# Fitting a nanobody to a lipid A deacylase

How can a binder grip a surface that mixes exposed hydrocarbon with charge? The site considered here, on a lipid A deacylase from Variovorax, offers aromatic rings, prolines and loop backbone, with acidic and basic side chains close by. A partner has to cover the nonpolar parts without leaving polar groups buried and unpaired.

The target sequence, which may be one domain of the protein, is: MSNALSSPNFSAPWRRSLKAATWLCLGLCLSHAGDTAAQAFAPPDSAFVQAGSSHGTRTLTVGLSWDLPYRWQLGPGELSSYLEASYAYWQIQSADRSGLSHLSQLALVPVLRYRPADGASPWFFETGLGVTATSSVYKTRQKSFSTSFNFSTHLAVGRSFGEQRRHEIALRLEHFSNAGIKHPNPGENFVQIRYARRF

The starting nanobody is: QVKLEESGGGLVQAGGSLRLSCAASGRISSIYSMGWFRQTPGKERELVAAIKSTRGRTHYADSVKGRFTISRDNAKSTVYLQMNSLKPEDTAVYYCAAQLAPFSPAYWGPGTQVTVSS

Residues are numbered sequentially along each chain, not by an antibody scheme, and CDR1, CDR2 and CDR3 are the nanobody's binding loops. All structures and effects described here are computed predictions, and real binding may differ. Every mutation is in the binder, and each trial is built on and compared with the best design so far.

## Trial 1: Gln99→Tyr/Phe103→Tyr

In CDR3, Gln99 rests against the target's Phe41 and Phe103 against its Trp66. Making both tyrosine is predicted to be strongly deleterious. The variant cannot be placed reliably on the target, so there are no new contacts to interpret, and neither mutation can be singled out.

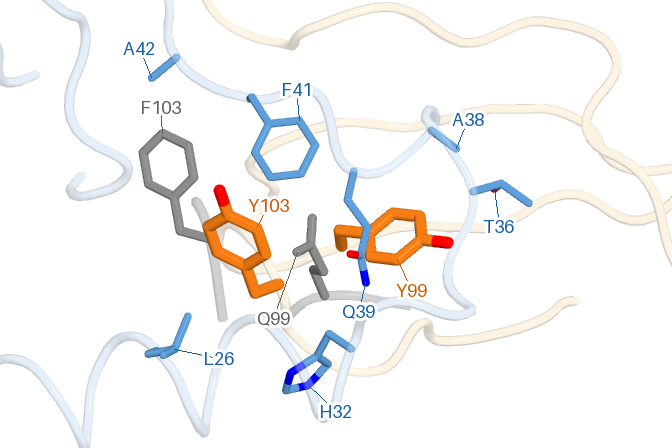
Gln99→Tyr/Phe103→Tyr near target residues including Ala38, Gln39 and Phe41, with old side chains in gray, new ones in orange and the target in blue. These views use one predicted model apiece and draw its polar contacts as dashes; some don't hold up in repeat predictions, and the text doesn't count them.

## Trial 2: His59→Trp

His59, in CDR2, lies against the target's Pro43. Tryptophan here is predicted to be neutral. The larger ring makes no consistent contact with the target, which suggests that the histidine's contact contributes little. The starting design is kept.

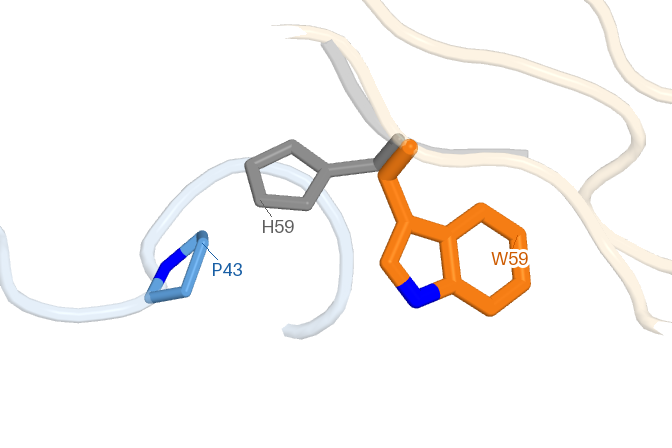
His59→Trp beside the target's Pro43.

## Trial 3: Thr54→Val

Thr54, also in CDR2, touches the target's Asp67. With valine in its place, the design comes out ahead in the prediction. Val54 keeps that contact and also reaches the target's Leu68 and Pro69. Valine has nearly the shape of threonine, with a methyl group replacing the hydroxyl, so the gain probably comes from presenting hydrocarbon to these nonpolar neighbours. Val54 is carried forward.

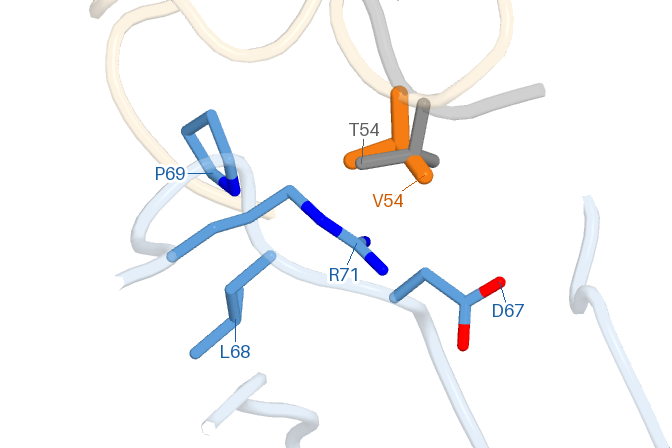
Thr54→Val with the target's Asp67, Leu68, Pro69 and Arg71.

## Trial 4: Ser30→Arg/Tyr32→Phe

In CDR1, Ser30 grazes the target's Pro69 and Tyr70, while Tyr32 sits against its Ala42. The double mutant is predicted to bind better. Arg30 remains peripheral, but Phe32 adds a contact with the target's Trp66. The binder's Phe103 also reaches the target's Leu108, while His59 leaves Pro43. Removing the tyrosine hydroxyl may let the ring settle beside the tryptophan, although the two mutations are not tested separately. Both are carried forward.

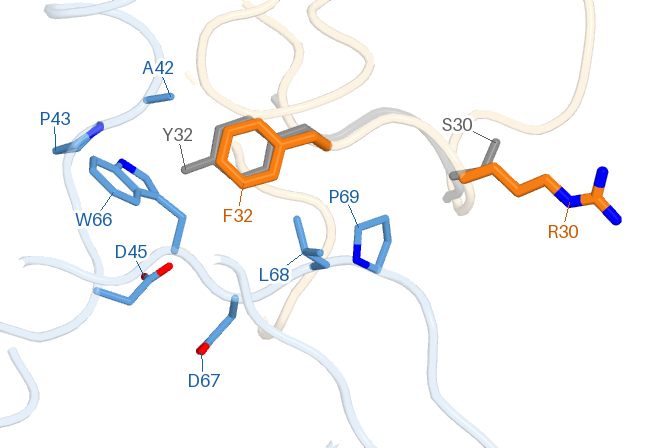
Ser30→Arg/Tyr32→Phe near target residues including Ala42, Trp66 and Pro69.

## Trial 5: Ser33→Thr/Gly35→Arg/Ala106→Tyr

These positions surround the target's Phe41. Ser33 in CDR1 touches it and hydrogen-bonds to its backbone, while nearby Gly35 and Ala106 of CDR3 only brush it. The modelled interface deteriorates sharply.

Arg35 meets Phe41, and both it and Tyr106 bond to the backbone of the target's Ala40. However, the binder shifts, Thr33 has no consistent contact, and the binder's Ala50 and Ala97 lose Phe41. The added bulk probably crowds a snug recess, at a cost the new hydrogen bonds do not repay.

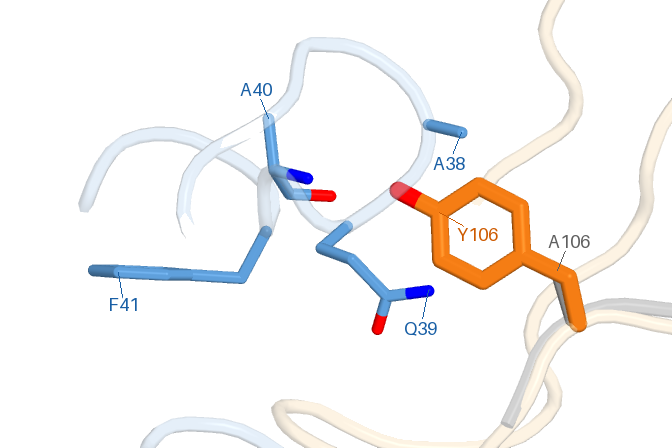
Ala106→Tyr near the target's Ala40 and Phe41, with the old binder laid onto the new pose.

## Trial 6: Ala50→Leu

Ala50, in CDR2, also borders the target's Phe41. Leucine leaves predicted binding essentially unchanged. The binder shifts and Leu50 meets the target's Ala42 instead. Ser33 loses its hydrogen bond, and framework residues Phe37 and Leu47 lose the target's Ala37 and Ala40, respectively. The larger side chain seems to trade one fit for another, and it is not adopted.

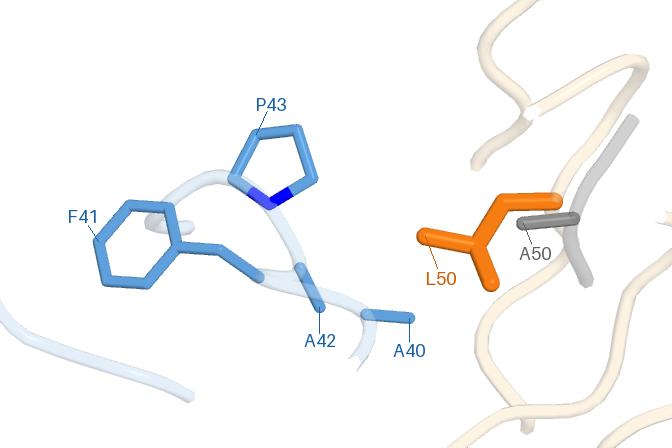
Ala50→Leu beside the target's Ala40, Phe41, Ala42 and Pro43.

## Trial 7: Ser29→Asp

Ser29, in CDR1, makes only glancing contact with the target's Pro69. The mutation comes out level in the prediction. Asp29 is equally marginal, so its charge probably stays in solvent. Contacts lost elsewhere, including that of the binder's Trp108 with the target's Ala37, have no evident cost. Serine stays in place.

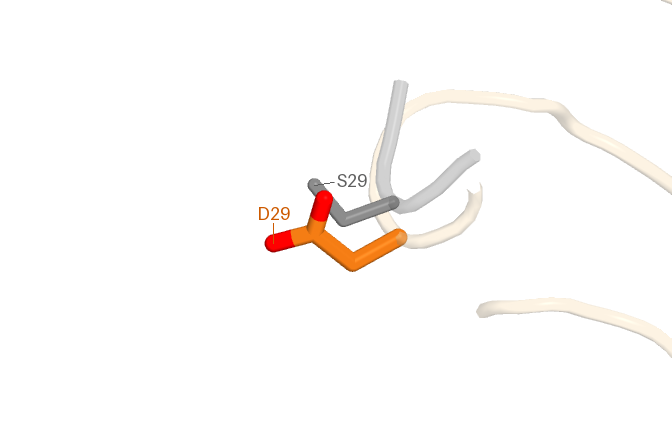
Ser29→Asp, with no target residue close enough to be drawn.

## Trial 8: Ser33→Ala

Ser33 both touches the target's Phe41 and hydrogen-bonds to its backbone. Removing the hydroxyl is predicted to be neutral. Ala33 retains the contact without the bond, suggesting that a compact side chain is sufficient here. The best design so far is unchanged.

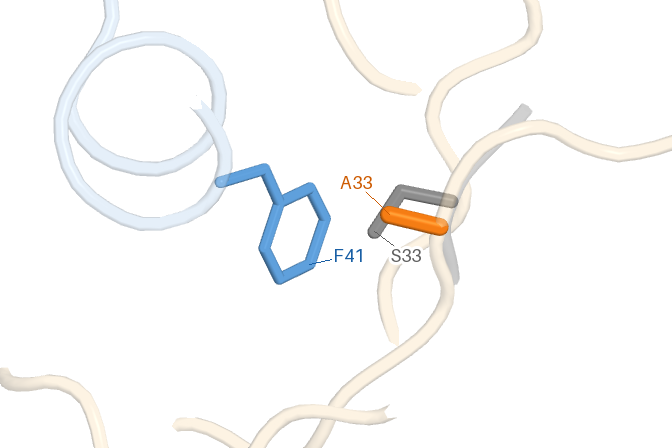
Ser33→Ala against the target's Phe41.

## Trial 9: Gln99→Phe

Gln99 now lies against the target's Ala38 as well as Phe41. Phenylalanine is predicted to weaken binding. The new ring only skims Phe41, the binder's Ala97 loses that residue, and its Arg55 loses a salt bridge to the target's Asp67. A rigid ring probably fits this space less well than a flexible amide, which would also be consistent with the tyrosine in trial 1. Glutamine stays.

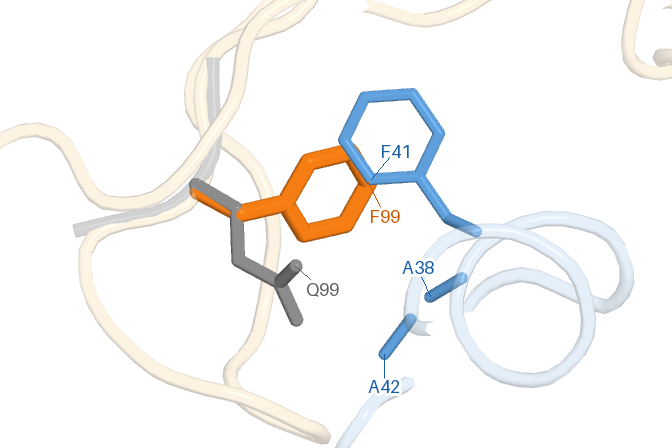
Gln99→Phe near the target's Ala38, Phe41 and Ala42.

## Trial 10: Ser33→Ala/Ser104→Ala

Ser33, which bonds to the target's Phe41 backbone, is mutated together with Ser104, a CDR3 residue at the fringe of the target's Ala38. The prediction shows no appreciable change. Both alanines keep the contacts of the serines, apart from the hydrogen bond, and the binder's Phe37 and Pro105 pick up the target's Ala40 and His32, respectively. Neither hydroxyl appears essential, but the pair is not adopted.

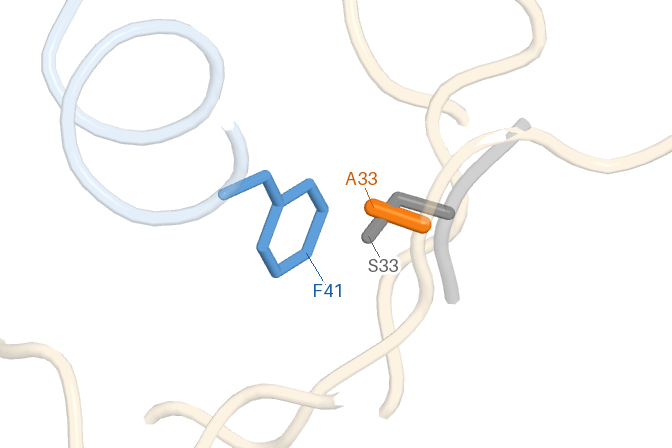
Ser33→Ala, one of this trial's mutations, with the target's Phe41.

## Trial 11: Ser53→Arg

Ser53, in CDR2, lightly touches the target's Pro69. The arginine variant comes out behind in the prediction and is set aside. Arg53 makes fuller contact with Pro69, and the binder's Arg55 bonds to the target's Phe199 backbone, but Gln99 and Trp108 lose the target's Ala38 and Ala37, respectively. Similar losses are harmless in trial 7, so the contacts do not readily explain the result.

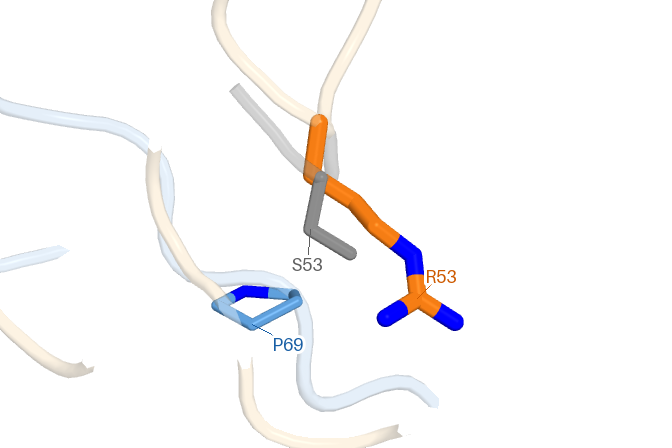
Ser53→Arg beside the target's Pro69.

## Trial 12: Phe32→His/Ser33→Met/Val54→Lys

Phe32 contacts the target's Ala42 and Trp66, Ser33 its Phe41, and Val54 the stretch from Asp67 to Pro69. This variant is predicted to bind much worse, and no dependable arrangement of the complex emerges. Making two nonpolar contacts polar while enlarging a small residue could disturb the fit in several ways, which this trial cannot separate.

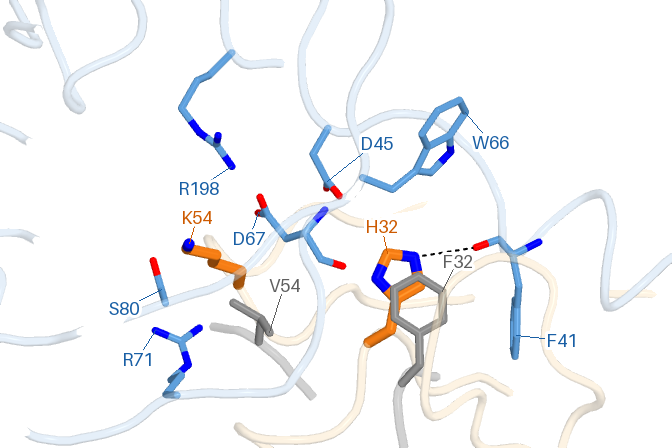
Phe32→His and Val54→Lys near target residues including Phe41, Trp66 and Asp67.

## Trial 13: Arg55→Glu/Pro102→Tyr/Pro105→Leu

Arg55 in CDR2 pairs with the target's Asp67, although it also lies near the like charge of the target's Arg198. In CDR3, Pro102 nestles against the target's Trp66, Leu68 and Leu83, while Pro105 has no regular partner. The triple mutant falls far behind in the prediction, and its position on the target is uncertain. Glutamate could repel Asp67, and losing the prolines could loosen CDR3, but neither explanation is isolated.

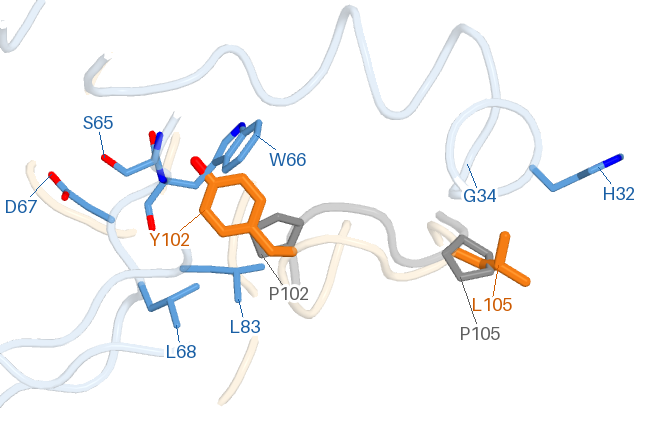
Pro102→Tyr and Pro105→Leu near the target's Trp66, Leu68 and Leu83, with the variant laid onto the earlier design's pose.

## Trial 14: Ser29→Gly/Arg55→Tyr/Phe103→Asn

Ser29 is at the edge of the target's Pro69, Arg55 pairs with its Asp67, and Phe103 covers its Trp66, Leu83, Ala85 and Leu108. Together the mutations are predicted to weaken binding greatly, again leaving no credible placement. Losing both a salt bridge and an aromatic ring on a hydrophobic patch is a plausible cause, though their shares are unknown.

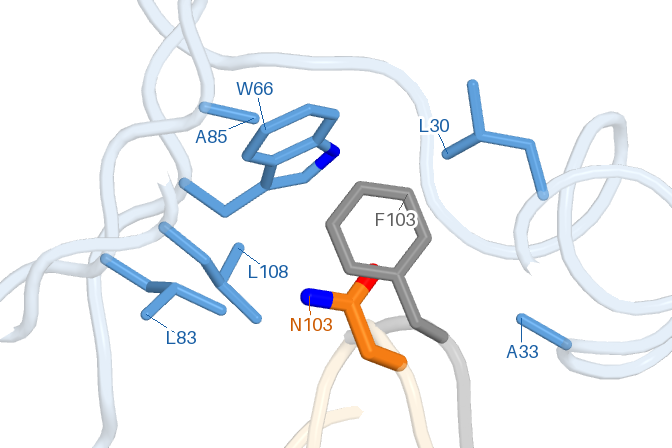
Phe103→Asn near the target's Trp66, Leu83, Ala85 and Leu108, with the variant laid onto the earlier design's pose.

## Trial 15: Arg30→Lys/Pro102→Val

Arg30 brushes the target's Pro69 and Tyr70, and Pro102 contacts its Trp66, Leu68 and Leu83. The modelled interface deteriorates, so neither mutation is kept. Lys30 engages its neighbours more fully, but Val102 misses Leu68, and the adjacent Phe103 loses the target's Leu108. Proline may hold CDR3 in a shape suited to this patch, although a cost from the lysine cannot be excluded.

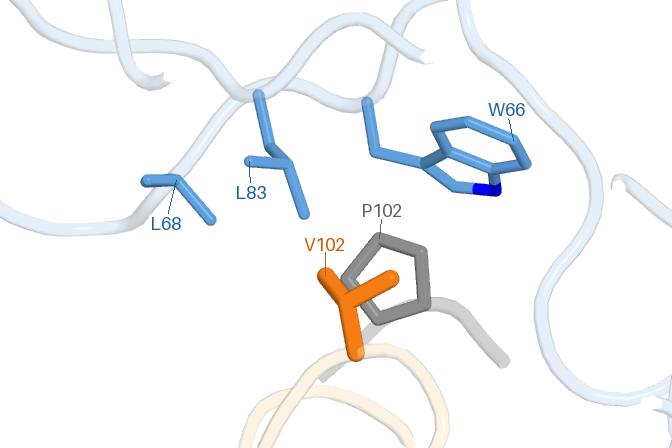
Pro102→Val with the target's Trp66, Leu68 and Leu83.

## Trial 16: Arg55→Asn

Arg55 is mutated alone, removing both its salt bridge to the target's Asp67 and its proximity in charge to the target's Arg198. The change is predicted to be deleterious. Asn55 hydrogen-bonds to the target's Asp45 and Asp67, but a neutral amide apparently cannot replace the charge pair. That reading also fits the glutamate and tyrosine variants of trials 13 and 14. Arginine is retained.

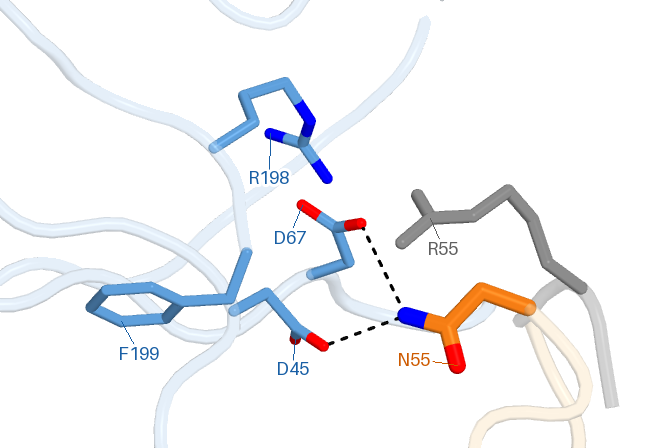
Arg55→Asn among the target's Asp45, Asp67, Arg198 and Phe199.

## Trial 17: Ser33→Arg

Ser33, tucked against the target's Phe41 and bonded to its backbone, is replaced by a long, charged residue. The variant is predicted to bind worse and is dropped. Arg33 meets the target's Ala42 as the binder shifts. The binder's Phe37 and Ala50 lose Phe41, and the Arg55 salt bridge breaks. Since alanine is tolerated, the likely problem is added bulk or charge rather than the missing hydroxyl.

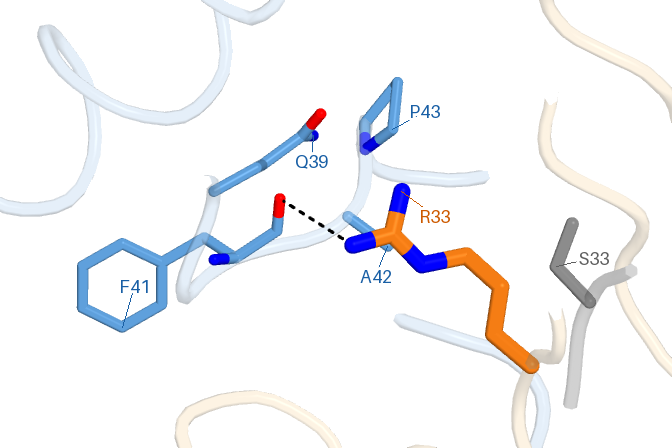
Ser33→Arg near the target's Gln39, Phe41, Ala42 and Pro43.

## Trial 18: Ser29→Asp/Arg57→Lys/Leu100→Tyr

Ser29 grazes the target's Pro69, Arg57 in CDR2 forms a salt bridge with its Asp45, and Leu100 in CDR3 has no consistent contact. This combination is predicted to strengthen binding, and all three mutations are kept.

Lys57 preserves the salt bridge and adds a hydrogen bond to the target's Phe199 backbone. Tyr100 just reaches the target's Tyr70, which the binder's Arg30 now contacts more fully, and Asp29 stays peripheral. Because Ser29→Asp alone is neutral, the gain probably involves Lys57, Tyr100 or both.

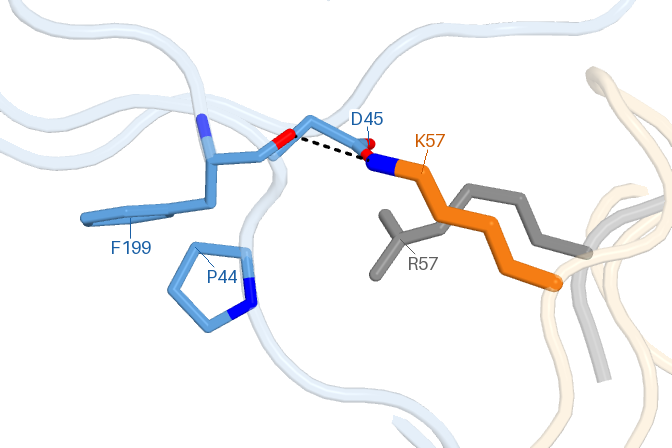
Arg57→Lys with the target's Pro44, Asp45 and Phe199.

## The resulting design

The best design overall carries Ser29→Asp/Ser30→Arg/Tyr32→Phe/Thr54→Val/Arg57→Lys/Leu100→Tyr. It comes out far ahead of the starting nanobody in the prediction, although confidence in its modelled interface is only moderate.

Its sequence is: QVKLEESGGGLVQAGGSLRLSCAASGRIDRIFSMGWFRQTPGKERELVAAIKSVRGKTHYADSVKGRFTISRDNAKSTVYLQMNSLKPEDTAVYYCAAQYAPFSPAYWGPGTQVTVSS

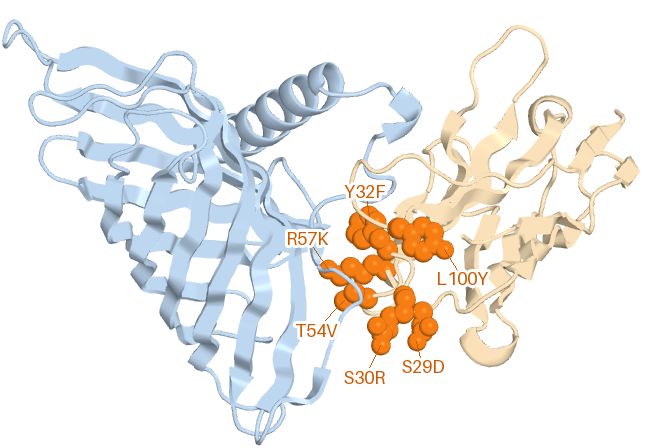
The whole final complex, with the target in pale blue, the binder in pale orange and side chains that differ from the start as orange spheres.

## What this target wants from a binder

The predictions favor a close fit around the target's Phe41, supplied by the binder's Ser33, Phe37, Ala97, Gln99 and Ala106. Position 33 suits a small residue, either serine or alanine. Position 99 suits glutamine, which in the final model hydrogen-bonds to the backbone of the target's Gln39 and Phe41.

Along the target's stretch from Trp66 to Pro69, they favor nonpolar side chains: the binder's Phe32, Pro102 and Phe103 against Trp66, and Val54 beside Leu68 and Pro69. Only the valine's benefit is shown by a single mutation.

The target's acidic residues are best met by positive charges in CDR2, with Lys52 and Lys57 at Asp45 and Arg55 at Asp67, even though the target's Arg71 and Arg198 lie near that arginine. Binder positions 29, 59 and 104 appear more forgiving.

The predictions argue against arginine at binder positions 33 and 53, an aromatic ring at 99, removing the charge at 55, and adding several bulky side chains around the target's Phe41. A new contact appears to help only when the rest of the interface can stay seated.